Substitutions in a minibinder against hydrogenase maturation factor HypA

The target, bacterial HypA: MSIAVNIIDILKGEMEKHDAARLKGVKLKIGELTAIEPESLRFCFEALTEGTNMEGAALTIEEISLKGKCLTCNTTFKLDRYFTTLCPRCGGKPGNLISGRELDIESMEIE

The starting binder, 64 residues long: GRTPDFEAISRELNEIRARVFDEMRRVFDNNPGLSPEERRRIFEVYHRIFMREANEALRRARAA

In silico complex, binder last:
């Protein structure tokens, strides 16, 4: 998974900048709209870090639901990736996204 | 701890996603009769565009 490789390369670079001996943990925020499967990302992370100073790091993935606000009545409700869900209150179309677009490296912990 | 570099790349990735899906929303709005299967296929096209741009942004951040 190219995203996993690129994230790891960024973390590696940050460890080098700080002369870190070991990666203890990393927190990621992953929005549902990214279509990134957390278990797939975790598997790739573990495989790519094996035998490195990142091996054994705690990978915390916060999944963020895709939510929007109804154009008609402003009710906040969960959306699907294909934007087929209508407002459960009034049947109106979803408007602005409140959340679900995240792809963040929130923090890392090093030694 | 998170650094300013993480904030900037995370913000750039989110902005790429927003632009890509604004375009997809316009396609859906202009074609209201699309079936669920057609919407899924269109999503997959835009998701590939997002992933390409996201990986390019991450590579640039690595090189900096």
């Amino acid at each position: 998974m190219s995203i996993a490789v690129n994230i790891i390369d960024i973390l590696k670079g940050e460890m080098e900048k700080h002369d870190a001996a070991r990666l203890k943990g990393v927190k990621l925020k992953i929005g549902e709209l990214t279509a990134i499967e957390p278990e797939s990302l975790r598997f790739c992370f573990e495989a790519l870090t094996e035998g490195t100073n990142m091996e054994g790091a705690a990978l915390t993935i916060e999944e963020i639901s895709l939510k929007g606000k109804c154009l008609t009545c402003n009710t906040t409700f969960k959306l699907d990736r294909y934007f087929t869900t209508l407002c459960p209150r009034c049947g109106g179309k979803p408007g602005n996204l409140i959340s679900g677009r995240e792809l963040d490296i929130e923090s890392m912990e090093i030694e | 701890g998170r650094t300013p570099d993480f904030e900037a790349i995370s913000r750039e990735l989110n902005e790429i996603r927003a632009r890509v899906f604004d375009e997809m929303r316009r396609v859906f709005d202009n074609n209201p009769g699309l079936s669920p299967e057609e919407r899924r296929r269109i999503f997959e096209v835009y998701h590939r565009i997002f992933m390409r741009e996201a990986n390019e942004a991450l590579r640039r951040a690595r090189a900096a």

The site on HypA includes a helix running from S2 to H18, a strand from L103 to I110 with R101 just before it, the L33 to I36 segment, and a loop carrying Y82 and F83. The binder meets it with an N-terminal segment and two helices. All structures and binding effects here are computed, and none of these binders has been made or tested.

1. F21→M replaces a ring in the binder's first helix that rests on target L33. Computationally, this variant binds unfavorably compared with the baseline, the best design so far, which remains the starting sequence. M21 cannot be placed reliably, but a flexible chain may cover target L33 less well than a flat ring.

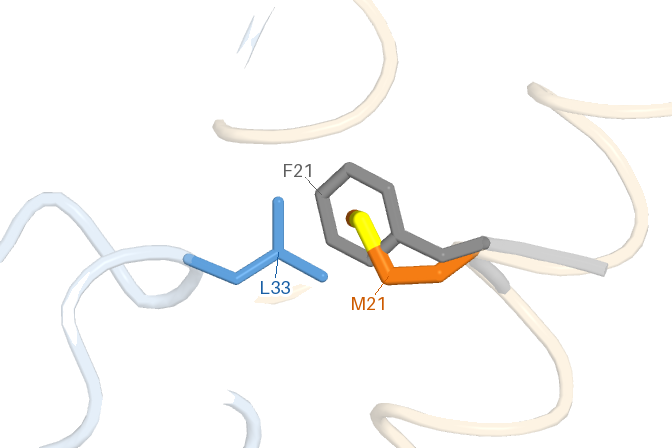
F21→M beside target L33, with the old side chain in gray, the new one in orange and the target residue in blue. These views use one predicted model apiece and draw its polar contacts as dashes; the text counts only contacts that most of the models share.

2. L58→R changes a second-helix leucine lying against target N6 and I10. Relative to the baseline, it is predicted to bind far worse, and it is dropped. The new contacts are uncertain; a likely cost is pressing a charged group against nonpolar target I10.

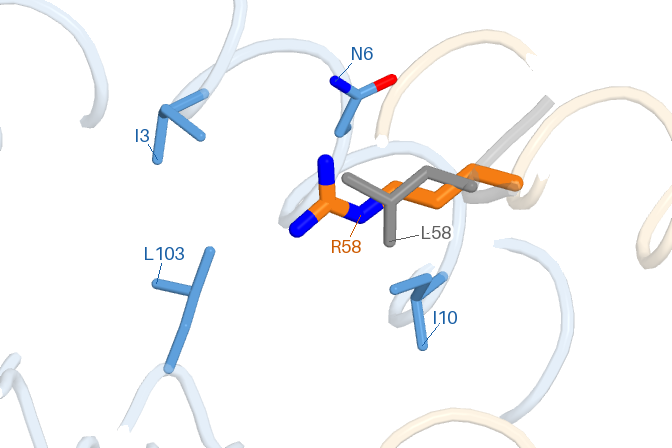
L58→R with target I3, N6, I10 and L103.

3. F6→E alters a loop residue nestled among target I10, E14, I105 and M108. Predicted binding after this substitution is reduced, so F6 stays. No dependable binding mode emerges. Glutamate presumably gives up hydrophobic contact and may be repelled by target E14.

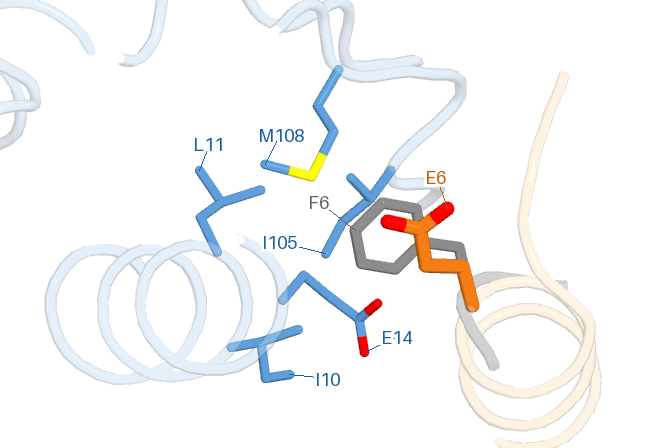
F6→E, overlaid on the earlier pose, with target I10, L11, E14, I105 and M108.

4. D5→M + F43→I replaces a loop aspartate, salt-bridged to target K17 but close to the like charge of E14, and a second-helix ring touching target A35, R81 and Y82. Modelled engagement of the target wanes, and neither change is kept. With the geometry unresolved, the lost salt bridge, the lost ring or both could be responsible.

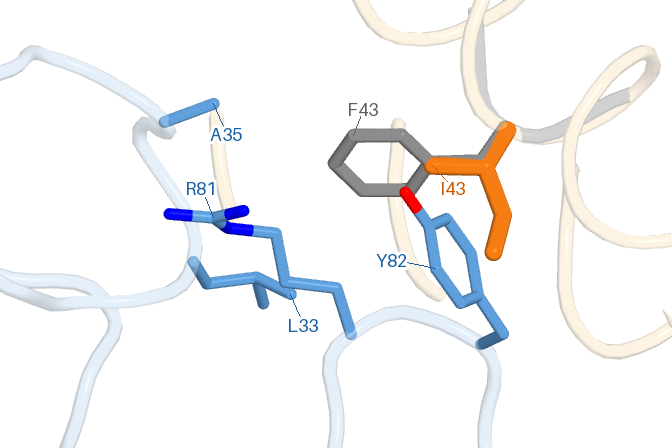
F43→I, overlaid on the earlier pose, with target L33, A35, R81 and Y82.

5. R17→K + A18→R + F50→L + N55→S involves both helices. In the first, R17 leans on target R101 and A18 grazes it. In the second, F50 meets target L103, while N55 touches target S2 and I3 and hydrogen-bonds to N6. Once these substitutions are made, the predicted interaction is undermined, and the baseline stands. There is no trustworthy structure to explain the loss, and no single change can be blamed.

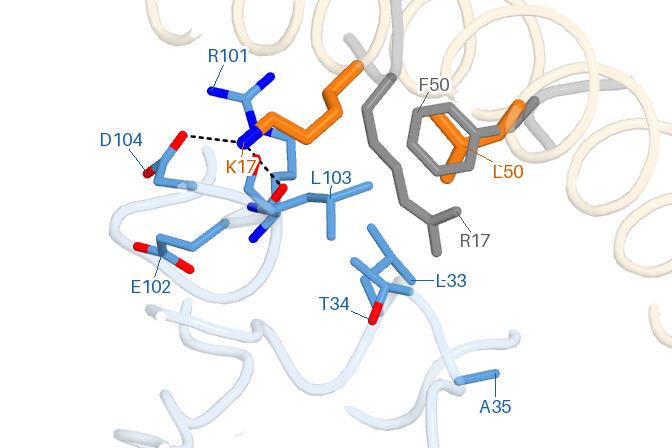
R17→K and F50→L with target L33 to A35 and R101 to D104.

6. R17→Y puts an aromatic ring in place of the arginine lying against target R101. Computationally, the binder carrying it binds favorably compared with the baseline and takes its place. Y17 retains target R101 and adds L33 and T34, while binder R39 picks up target T84. The gain plausibly comes from broader packing and from removing a positive charge beside another.

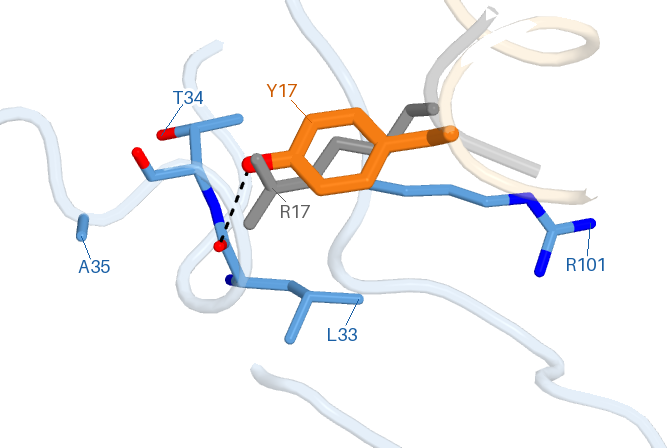
R17→Y with target L33, T34, A35 and R101.

7. P4→M changes a proline in the binder's N-terminal strand that touches target E14. Relative to the baseline, it is predicted to bind better, and it is carried forward. M4 contacts target H18, M108 and I110 and forms a backbone hydrogen bond with M108. Binder R2 and S10 also bond to the backbone of target I110 and I105, respectively, and binder F6 reaches target L11. Unlike proline, methionine has a backbone NH, which probably helps the strands pair.

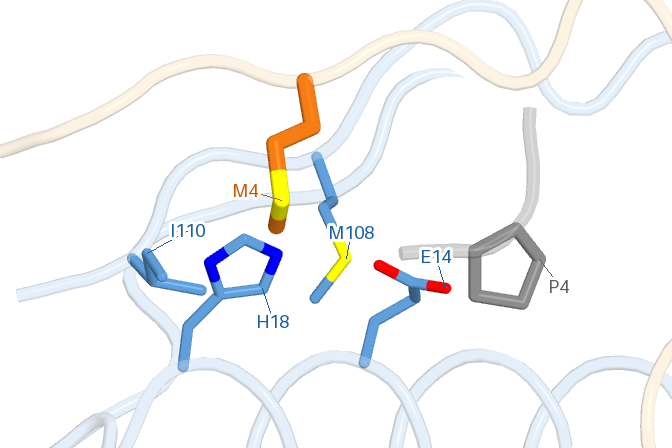
P4→M, with the old binder overlaid on the new pose, near target E14, H18, M108 and I110.

8. L13→W enlarges a first-helix residue seated on target L103. Predicted binding is sharply reduced, so L13 stays. The tryptophan's position is uncertain, but it may be too bulky for a space that accommodates leucine.

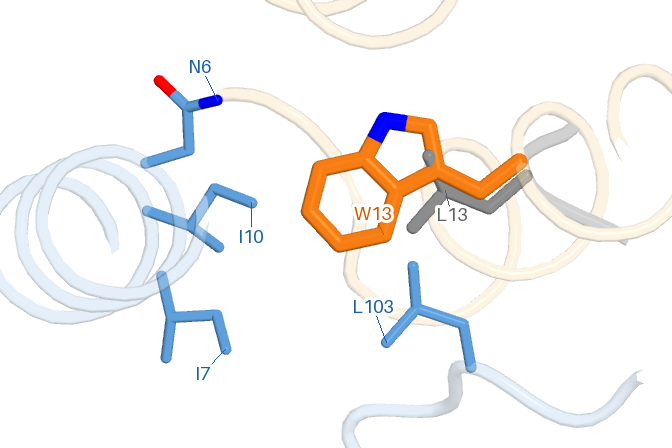
L13→W with target N6, I7, I10 and L103.

9. A18→S adds a hydroxyl to a first-helix residue that only brushes target R101. Modelled engagement persists essentially unchanged, and the baseline keeps alanine. S18 hydrogen-bonds to target R101, perhaps gaining little because both groups could bond to water instead.

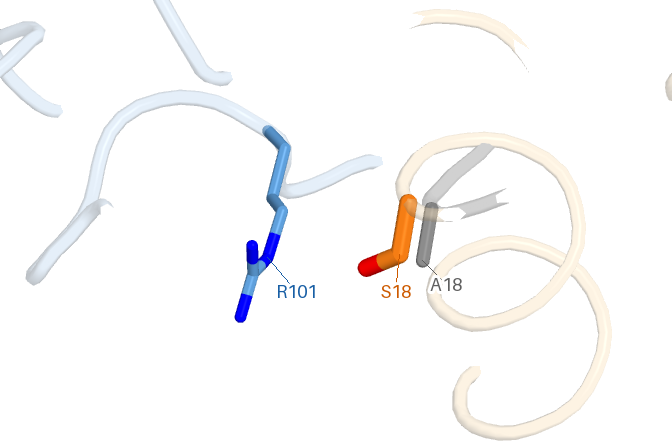
A18→S beside target R101.

10. F43→L removes the ring that lies against target A35, R81 and Y82. Once it is made, the predicted interaction is weakened, and F43 is retained. L43 still reaches target R81 and Y82 but loses A35, suggesting that the larger ring is needed to span the two target loops.

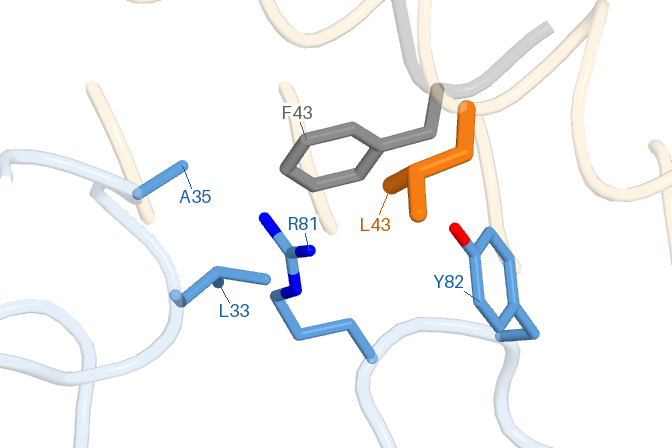
F43→L with target L33, A35, R81 and Y82.

11. A18→P places proline in the first helix, where alanine skims target R101. Computationally, this variant binds comparably to the baseline and is not adopted. P18 makes no lasting target contact. Proline often disturbs helices, and the contacts do not explain why it is tolerated, beyond showing that alanine has little to lose.

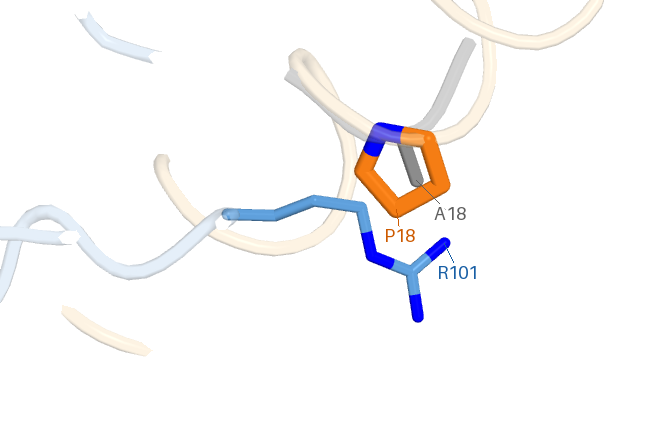
A18→P beside target R101.

12. F43→V + R62→Y replaces the ring on target A35, R81 and Y82, along with a second-helix arginine resting on target D9. Relative to the baseline, the pair is expected to bind far worse and is discarded. Its contacts cannot be assigned. Valine is probably too short to bridge the loops, though R62→Y may share the blame.

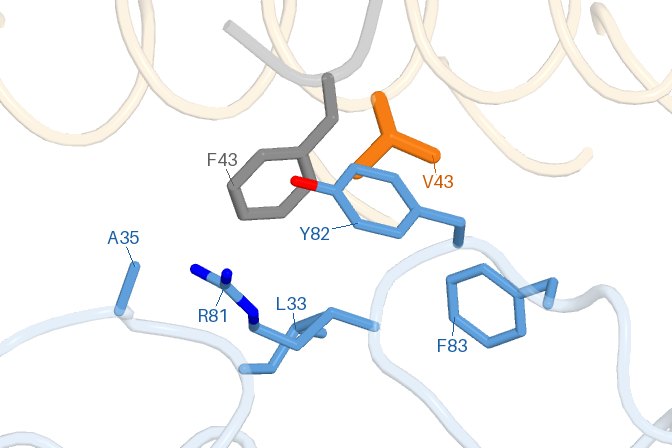
F43→V with target L33, A35, R81, Y82 and F83.

13. F6→Y adds a hydroxyl to the ring surrounded by target I10, L11, E14, I105 and M108. Predicted binding is greatly reduced, so phenylalanine remains. Although the bound arrangement is uncertain, this result and F6→E suggest a snug, greasy pocket that accepts polar groups poorly.

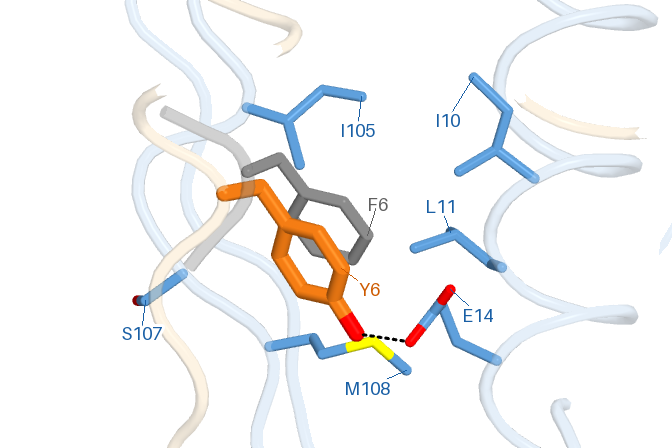
F6→Y with target I10, L11, E14, I105, S107 and M108.

14. T3→R + S10→N changes a strand threonine in faint contact with target S107, M108 and E109, and a first-helix serine that touches target D104 and bonds to the I105 backbone. Modelled engagement intensifies, making this the new baseline. R3 only grazes target E106, S107 and M108. N10 keeps serine's interactions and also rests against target I105. That closer fit may help, but the two substitutions cannot be separated.

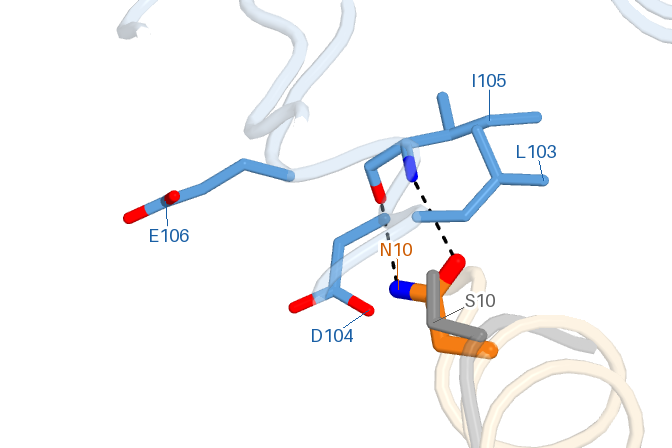
S10→N with target L103, D104, I105 and E106.

15. Y17→I exchanges the ring on target L33, T34 and R101 for a branched aliphatic chain. Once it is made, the predicted interaction is greatly strengthened, and I17 joins the baseline. It contacts target T34, R101, E102 and L103. Binder F50 gains target T34 and I36, and binder M51 gains target I36, while binder H47 loses target A35 and binder N55 loses a hydrogen bond to target S2. The compact side chain may let both helices settle closer to the target.

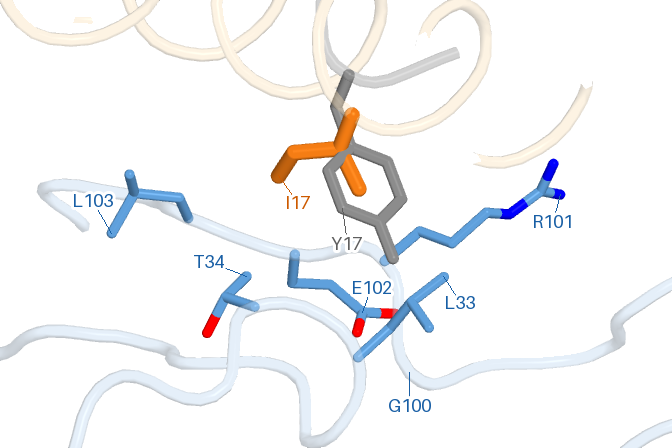
Y17→I with target L33, T34 and G100 to L103.

16. E7→P + N14→L + A18→S + N30→D alters the first helix. E7 and N30 have no persistent target contacts, N14 hydrogen-bonds to target D104, and A18 lightly touches target R101. Computationally, this binder compares favorably with the baseline, and all four changes are kept. L14 lies against target R101 and S18 hydrogen-bonds to it, while P7 and D30 still lack steady contacts. Binder R2 and M4 regain backbone bonds to target I110 and M108, and binder R3 settles on target S107. Binder I17 loses target E102 and L103, and binder F50 loses target I36. Better strand pairing and leucine packing may contribute, but neither is isolated; A18→S alone makes little difference in variant 9.

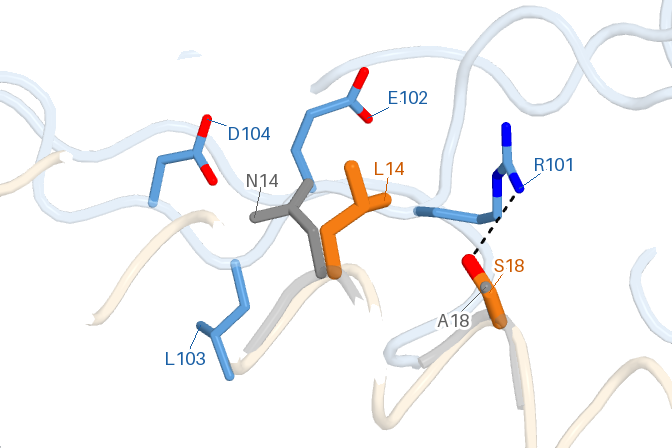
N14→L and A18→S with target R101, E102, L103 and D104.

17. S18→D + H47→W replaces the serine bonded to target R101 and a second-helix histidine that touches target A35 and bonds to the T34 backbone. Relative to the baseline, the pair is predicted to bind about the same and is not kept. D18 forms a salt bridge with target R101, and W47 preserves the backbone bond without touching target A35. Binder F50 gains target I36 and L103, and binder L58 gains target I7, but binder I17 loses target L33 and T34. These gains and losses may cancel.

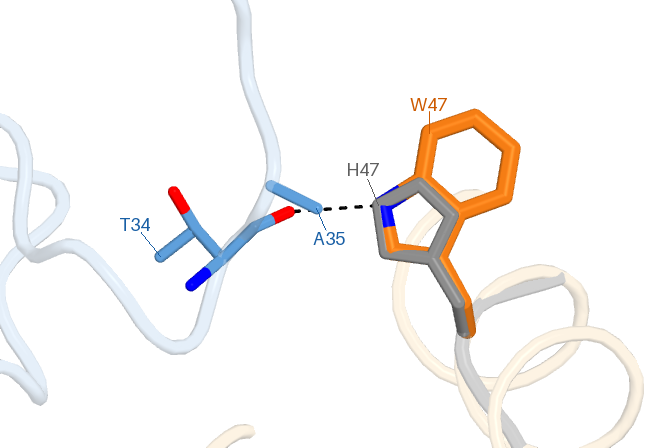
H47→W with target T34 and A35.

The best design overall is variant 16, predicted to bind far better than the start through a confidently modelled interface. It carries T3→R + P4→M + E7→P + S10→N + N14→L + R17→I + A18→S + N30→D.

Its sequence: GRRMDFPAINRELLEIISRVFDEMRRVFDDNPGLSPEERRRIFEVYHRIFMREANEALRRARAA

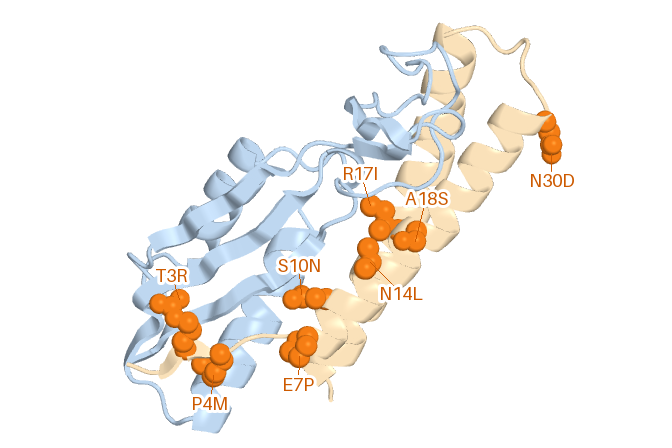
The final complex, with the target in pale blue, the binder in pale orange and side chains that differ from the start as orange spheres.

Against HypA, the predictions favor well-fitted hydrophobic side chains, supported by backbone pairing with the target strand. Binder position 4 does better with methionine than proline beside target M108. Position 17, between target T34 and R101, prefers isoleucine to tyrosine, and tyrosine to arginine. Phenylalanine is favored at binder position 6 in the pocket between target helix and strand, at 21 on target L33, and at 43 between target A35 and Y82. Leucine suits binder positions 13 and 58, against target L103 and I10. Binder R3, N10 and L14 have support only as parts of combinations.

The predictions argue against polar groups at binder position 6, tryptophan's bulk at 13, methionine at 21, smaller aliphatic chains at 43 and arginine at 58. Position 18 is permissive, and adding a polar bond from there to target R101 brings no clear predicted gain.